# A nanobody on the helical face of a DUF2007 domain

The surface this nanobody covers is mostly helical. One helix presents a hydrophobic patch bordered by glutamates, while the end of another helix, a strand tyrosine and the chain's tail complete the site. The target is a DUF2007 domain-containing protein from a Chitinophagaceae bacterium.

Target sequence: MEKDWVMVYKTKSPFEAELVKGMLKENEIESVIINQRDSSYGVFGEAYVYVYKDFSEKALQLIQETETQ

Starting nanobody: QVQLQESGGGLVQAGGSLRLSCVASGRVSSNAIFVWFRQAPGKERKFVAAIFQSVTVYAESVKGRFTISRDNAKNTVHLQMNSLKPEDTAVYYCHSYRLLSRLDYWGKGTQVTVSS

In silico complex, binder last:
């Protein structure tokens, strides 16, 4: 079975993407950050946090729990 | 409502140390993110360090010299600043928010001046 990566978080703050990645790692979820730099429209880059699809529900739950607590 | 108050700024010679504190009052989530920003005269406000639970992130320019920490029992975040340089001169702001929330809070800032 092929594993797919899905986006679980997007931010314009690179430090925030690193914080989210670190939190996911503390919860045993591997993630990668993809930076979109040098947009042709002059928009400064955004950072996307991706996880394997199998972990996406838990990752989203953890992200939502930090917001609601 | 959350109110943030910074303290610990002042005048220090290059190579010296300062410890900034940010005391949060009101109801603060244990999962709040705390960020230190700084703003030099005539410059944009820049990221310095952030803490979220046990995770810390630093601007490259301060790695190895600054340490952010949080004391949840006292609702206080600290920034230990060692090996200070004149380039660290700025007003330092404490900022707090939660992921996915539009509600955020800022302190009024504390001045740090590093002389040669």

All structures and binding changes here are computed from modelled interfaces, not measured. Residues are numbered sequentially along each chain, without an antibody numbering scheme.

Initially, the binder's Val35, Phe37, Phe47, Ala50 and Val57 gather around target Phe15. Its CDR2 loop covers Leu19 and Met23, CDR3 stretches from Glu16 to Glu67, and CDR1 meets the tail. Every trial modifies the binder and is compared with the parent sequence, the best design so far, which changes only when substitutions are carried forward.

## The helices under CDR3 and CDR2

The first trial changes leucine 99 to proline and is predicted to impair binding severely. Leu99 lies against target Tyr9, Glu16 and Val20, whereas the proline variant cannot be placed reliably. Proline shortens the hydrophobic reach and constrains the backbone, and either could unsettle CDR3.

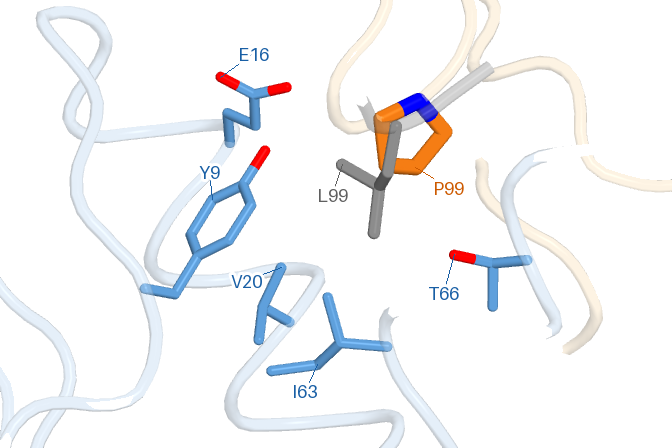
Leucine 99 to proline near Tyr9, Glu16 and Val20, with the old side chain gray, the new one orange and target residues blue. In every panel, a dashed line is a polar contact in that particular model; the text counts only contacts that most of the models share.

Phenylalanine 52 to glutamate is also expected to hurt badly. The CDR2 ring rests on target Leu19, Met23 and Thr66, and with glutamate there, no dependable complex emerges. Burying a charge against this largely nonpolar patch is probably too costly.

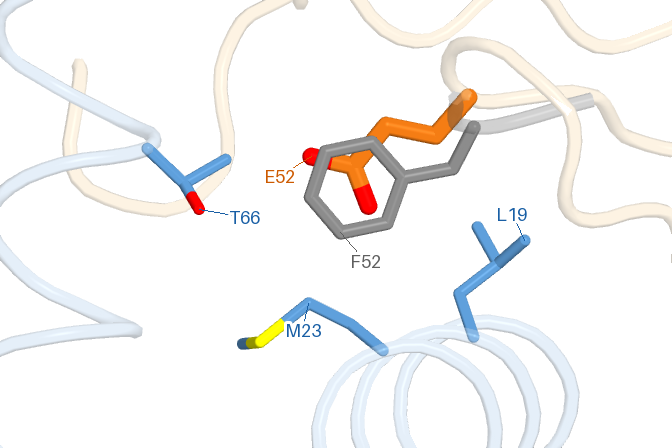
Phenylalanine 52 to glutamate, with target Leu19, Met23 and Thr66.

## CDR1 and the target's tail

Asparagine 31 to glycine is predicted to improve binding. Asn31 leans on target Thr66, while glycine only grazes Thr66 and Gln69. In CDR3, however, the Leu99 backbone gains hydrogen bonds to target Tyr9 and Glu67, and the Leu100 backbone gains one to Glu67. Removing the side chain may let the neighbouring loop settle. Gly31 joins the parent sequence.

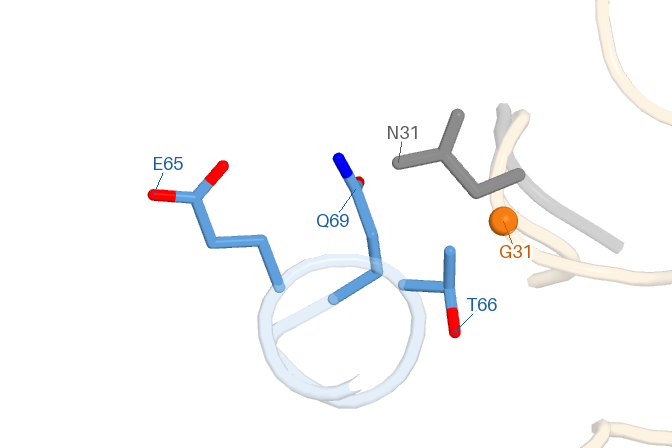
Asparagine 31 to glycine, with target Glu65, Thr66 and Gln69.

Pairing serine 29 to arginine with glycine 31 to phenylalanine is expected to hurt greatly. Ser29 sits against target Gln69, but both larger replacements merely brush it, and position 31 loses its light touch on Thr66. The bulk may crowd the tail, though neither substitution can be blamed alone.

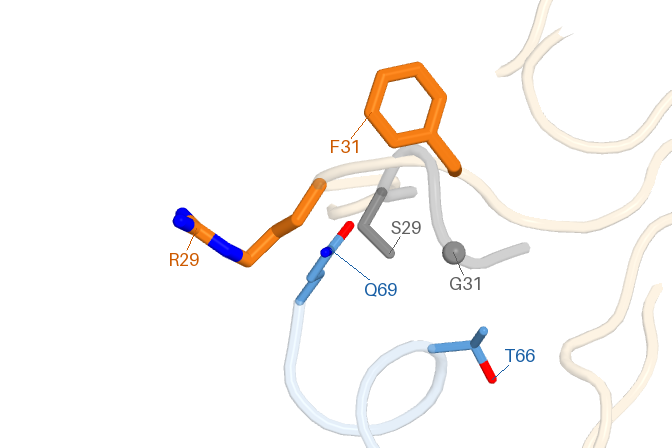
Serine 29 to arginine and glycine 31 to phenylalanine, with target Thr66 and Gln69.

With serine 29 to tyrosine and serine 54 to isoleucine, predicted binding is essentially unchanged. Tyr29 keeps the contact with target Gln69, and Ile54 in CDR2 presses against Glu26, which serine only skims. These edge positions seem to have room for larger residues, but the parent sequence stays.

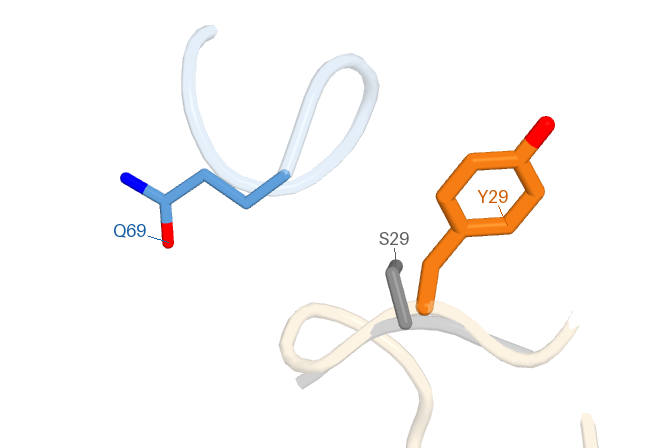
Serine 29 to tyrosine, with target Gln69.

## Around target Glu16 and Leu19

Arginine 102 to glutamate is predicted to impair binding. This CDR3 arginine forms a salt bridge with target Glu16, whereas glutamate finds no lasting partner. The binder's Leu99 also loses its backbone hydrogen bonds to Tyr9 and Glu67, suggesting that the charge pair helps hold the loop in place.

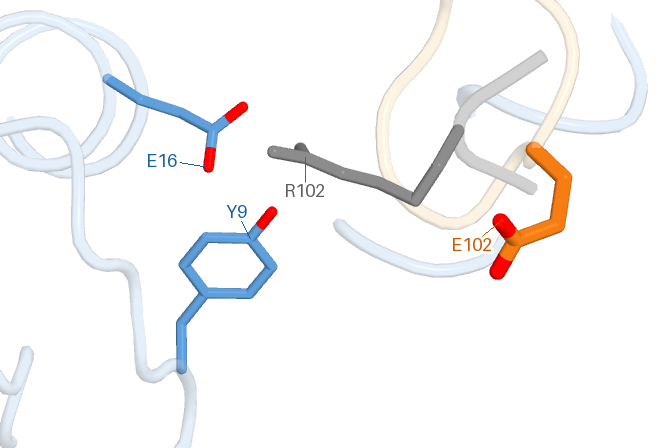
Arginine 102 to glutamate, with target Tyr9 and Glu16.

The next trial, glutamine 53 to arginine with arginine 102 to glycine, is expected to hurt too. Arg53 stays as loosely associated with target Met23 and Thr66 as glutamine, adding a faint contact with Glu65. Gly102 gives up the Glu16 salt bridge, although binder Ser54 gains a hydrogen bond to Glu26. The missing bridge is a plausible cause, shared with the previous trial.

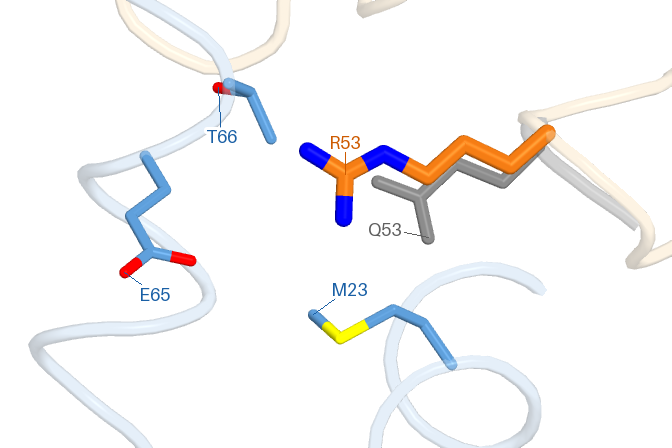
Glutamine 53 to arginine, with target Met23, Glu65 and Thr66.

Together, phenylalanine 52 to tryptophan and leucine 100 to aspartate are predicted to impair binding. Trp52 keeps target Leu19 and Met23 and trades Thr66 for Val20. Asp100 abandons leucine's close fit with Ile63, Gln64 and Glu67, along with its backbone bond to Glu67. Binder Leu99 loses Val20 and its backbone bonds, while Ser54 and Val55 pick up Glu26. The larger ring may displace Leu99, or the aspartate may suit this acidic helix end poorly.

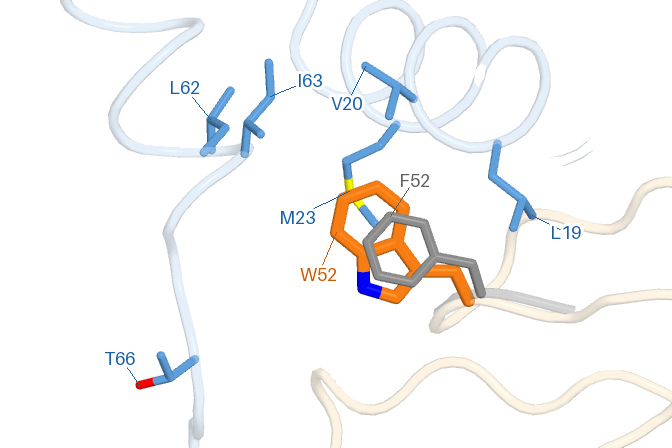
Phenylalanine 52 to tryptophan, with target Leu19, Val20, Met23 and Thr66.

A large loss of binding is predicted for tyrosine 97 to lysine. Tyr97 in CDR3 lies against target Glu16 and hydrogen bonds to it, and lysine keeps the contact while forming a salt bridge. Elsewhere, binder Leu100 reaches Tyr9, but Leu99 leaves Glu16 and Ser101 loses its backbone bond to Glu67. A complementary charge apparently cannot replace the way tyrosine supports the loop.

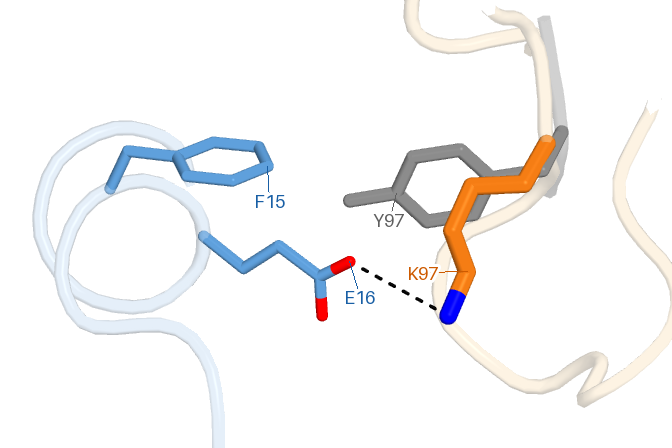
Tyrosine 97 to lysine, with target Phe15 and Glu16.

Tyrosine 97 to phenylalanine plus arginine 98 to serine is expected to hurt sharply. The pair removes the hydroxyl that bonds to target Glu16 and the arginine that bonds to the Thr66 backbone. The resulting complex is too uncertain to interpret, and the substitutions cannot be separated.

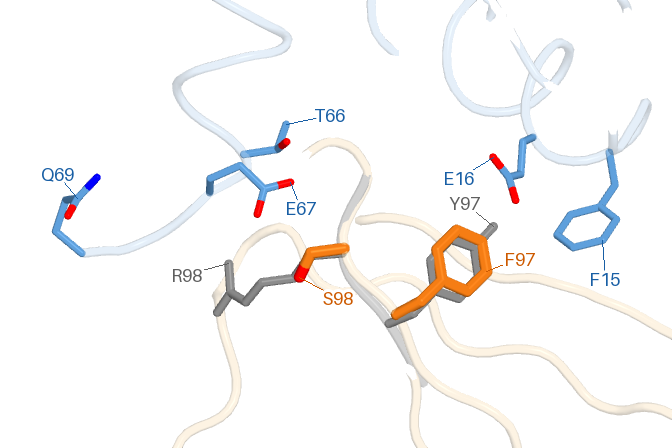
Tyrosine 97 to phenylalanine and arginine 98 to serine, with target Glu16, Thr66 and Glu67.

Phenylalanine 52 to glutamate returns alongside serine 54 to aspartate, and is predicted to impair binding heavily. Again there is no trustworthy placement. Glu52 alone already has that effect, so little can be learned about putting aspartate where serine skims target Glu26.

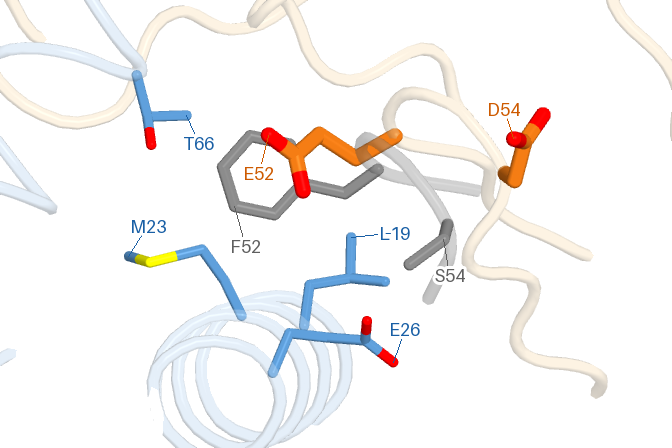
Phenylalanine 52 to glutamate and serine 54 to aspartate, with target Leu19, Met23, Glu26 and Thr66.

## The surfaces at target Ile63 and Met23

Threonine 56 to isoleucine, combined with leucine 100 to isoleucine, is expected to help. Position 56 goes from grazing target Leu19 to having no consistent contact. Ile100 retains Ile63, Glu67 and the backbone bond to Glu67, but lets go of Gln64. Binder Ser54 gains a hydrogen bond to Glu26, while Leu99 loses its bond to Glu67. These contacts do not clearly explain the gain. Both substitutions are carried forward.

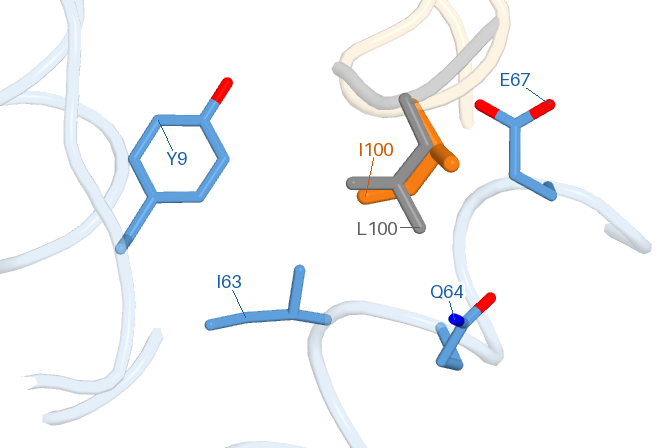
Leucine 100 to isoleucine, with target Tyr9, Ile63, Gln64 and Glu67.

Changing isoleucine 33 to valine and phenylalanine 52 to isoleucine is predicted to improve binding. Val33 in CDR1 settles against target Leu19, which isoleucine hardly reaches. Ile52 keeps Leu19 and Thr66, while binder Gln53 takes over at Met23 and Leu99 regains its backbone bond to Glu67. The smaller hydrophobic pair may allow a snugger fit, and both enter the parent sequence.

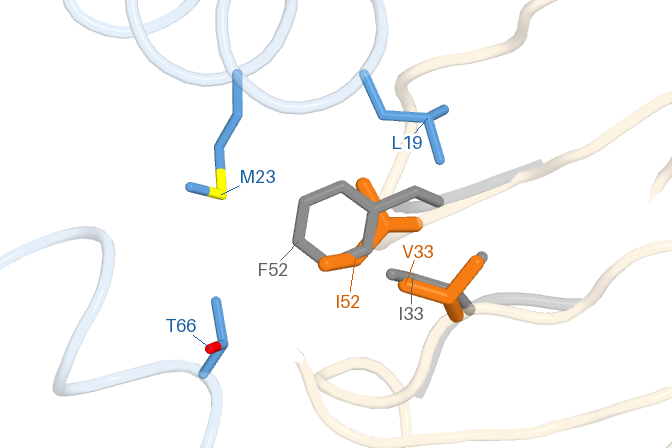
Isoleucine 33 to valine and phenylalanine 52 to isoleucine, with target Leu19, Met23 and Thr66.

Valine 55 to glutamine with isoleucine 100 to phenylalanine is expected to hurt considerably. Gln55 hydrogen bonds to target Glu26 and the Gly22 backbone, but surrenders valine's contact with Leu19. Phe100 reaches Tyr9 and Gln64 while losing Glu67. Binder Val33 slips off Leu19, and Gln53 leaves Met23 and Gln69. The new contacts apparently cannot repay the disrupted packing.

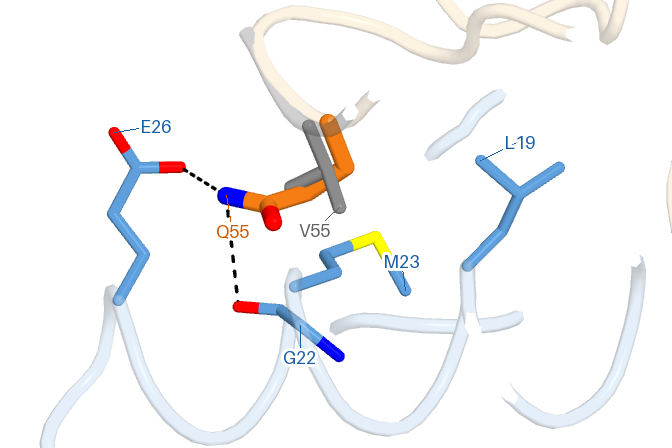
Valine 55 to glutamine, with target Leu19, Gly22, Met23 and Glu26.

## From target Phe15 to the tail

Glycine 31 to alanine and tyrosine 97 to phenylalanine are together predicted to impair binding strongly. Ala31 meets target Thr66, and Phe97 adds Phe15 to its Glu16 contact. Meanwhile, binder Ile52 loses Thr66, Gln53 loses Met23, and Ser29 loses its bond to the Gln69 backbone. Even a methyl at position 31 may be intrusive, though the missing hydroxyl could also matter. Tyr97 shows no hydrogen bond to Glu16 in this parent sequence, so that bond is not an evident explanation.

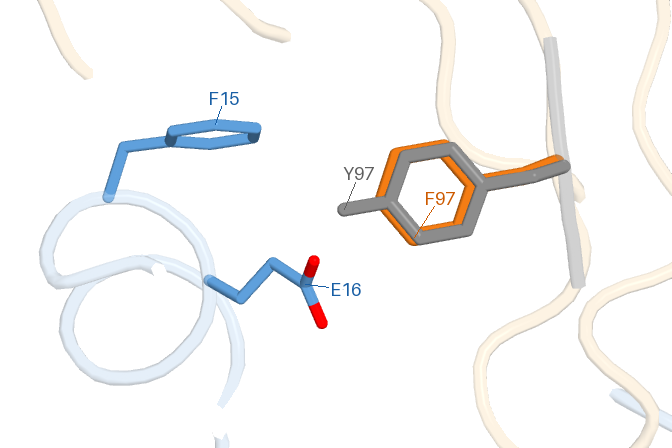
Tyrosine 97 to phenylalanine, with target Phe15 and Glu16.

A steep decline is expected from serine 29 to phenylalanine with valine 33 to proline. Phe29 replaces a hydrogen bond to the target's Gln69 backbone with simple contact, and Pro33 nearly loses Leu19. Binder Ile52 leaves Thr66 and Leu99 leaves Val20, despite new CDR3 contacts near the tail. Since an earlier variant tolerates tyrosine at 29, proline is the likelier culprit, though it is not tested alone.

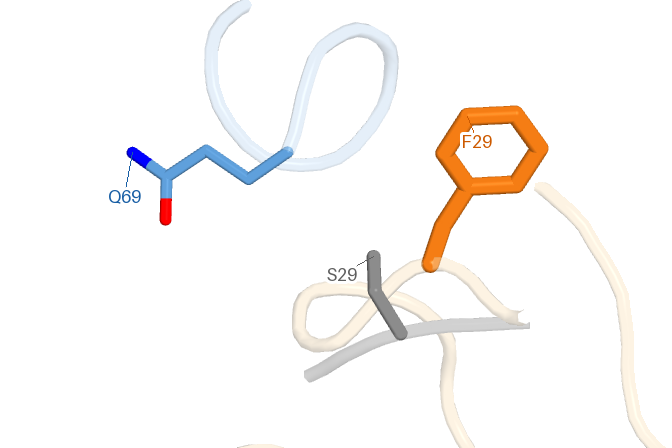
Serine 29 to phenylalanine, with target Gln69.

Valine 57 to leucine plus serine 101 to arginine is predicted to impair binding. Leu57 keeps target Phe15 and Glu18 but loses Leu19. Arg101 adds a salt bridge with Glu67, to which serine already hydrogen bonds, while binder Arg98 stops resting against that glutamate. The bridge may not offset the thinner coverage of Leu19.

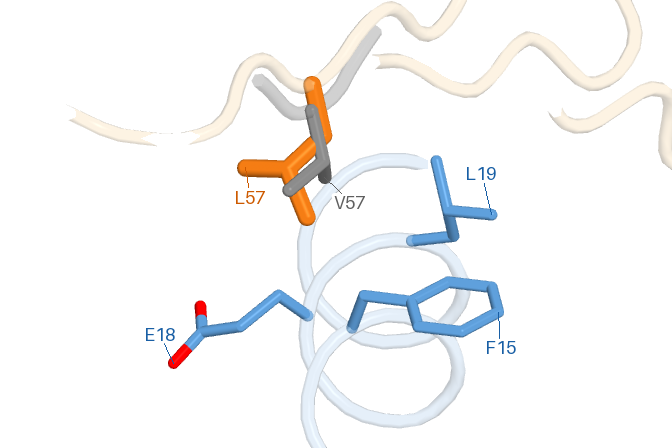
Valine 57 to leucine, with target Phe15, Glu18 and Leu19.

Glycine 31 to asparagine with arginine 98 to leucine is expected to hurt. Asn31 returns to target Thr66 as binder Ile52 leaves it. Leu98 still lies against Glu67 but cannot make arginine's hydrogen bonds to the Thr66 and Gln69 backbone. Binder Ser29 and Gln53 also lose their bonds to Gln69, so the hold on the tail seems to loosen.

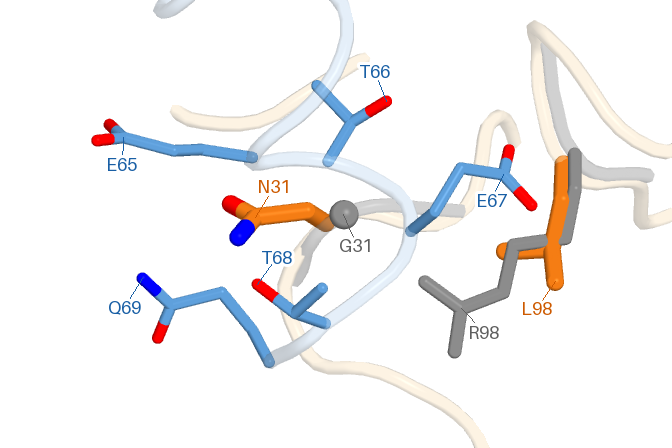
Glycine 31 to asparagine and arginine 98 to leucine, with target Thr66, Glu67 and Gln69.

## The whole interface

The best design overall carries asparagine 31 to glycine, isoleucine 33 to valine, phenylalanine 52 to isoleucine, threonine 56 to isoleucine and leucine 100 to isoleucine. Its interface is modelled with confidence, and it is predicted to bind far better than the starting nanobody.

Final nanobody: QVQLQESGGGLVQAGGSLRLSCVASGRVSSGAVFVWFRQAPGKERKFVAAIIQSVIVYAESVKGRFTISRDNAKNTVHLQMNSLKPEDTAVYYCHSYRLISRLDYWGKGTQVTVSS

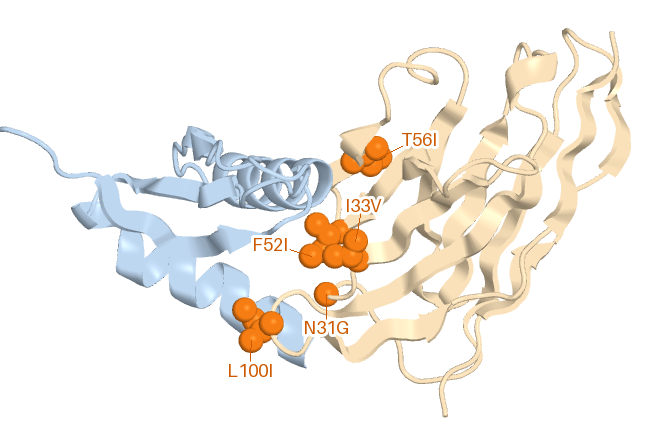
The final complex, with the target pale blue, the binder pale orange and side chains that differ from the start as orange spheres.

The predictions favor compact hydrophobic side chains around target Leu19, supplied by binder Val33, Ala50, Ile52, Val55 and Val57. Target Phe15 remains enclosed by Val35, Phe37 and Phe47, which no trial varies. In CDR3, the preferred arrangement puts Leu99 against target Tyr9 and Val20, Ile100 against Ile63, and Tyr97 beside Glu16.

The favored polar contacts are specific: binder Arg102 pairs with target Glu16, the CDR3 backbone bonds to Tyr9 and Glu67, and Ser29, Gln53 and Arg98 hold the tail. Glycine is preferred at 31, probably because it leaves room near target Thr66.

The clearest things to avoid are glutamate at binder positions 52 or 102, proline at 99 and lysine at 97. More broadly, the predictions give little reason to add a salt bridge or hydrogen bond if it costs coverage of Leu19 or disturbs the seating of CDR3.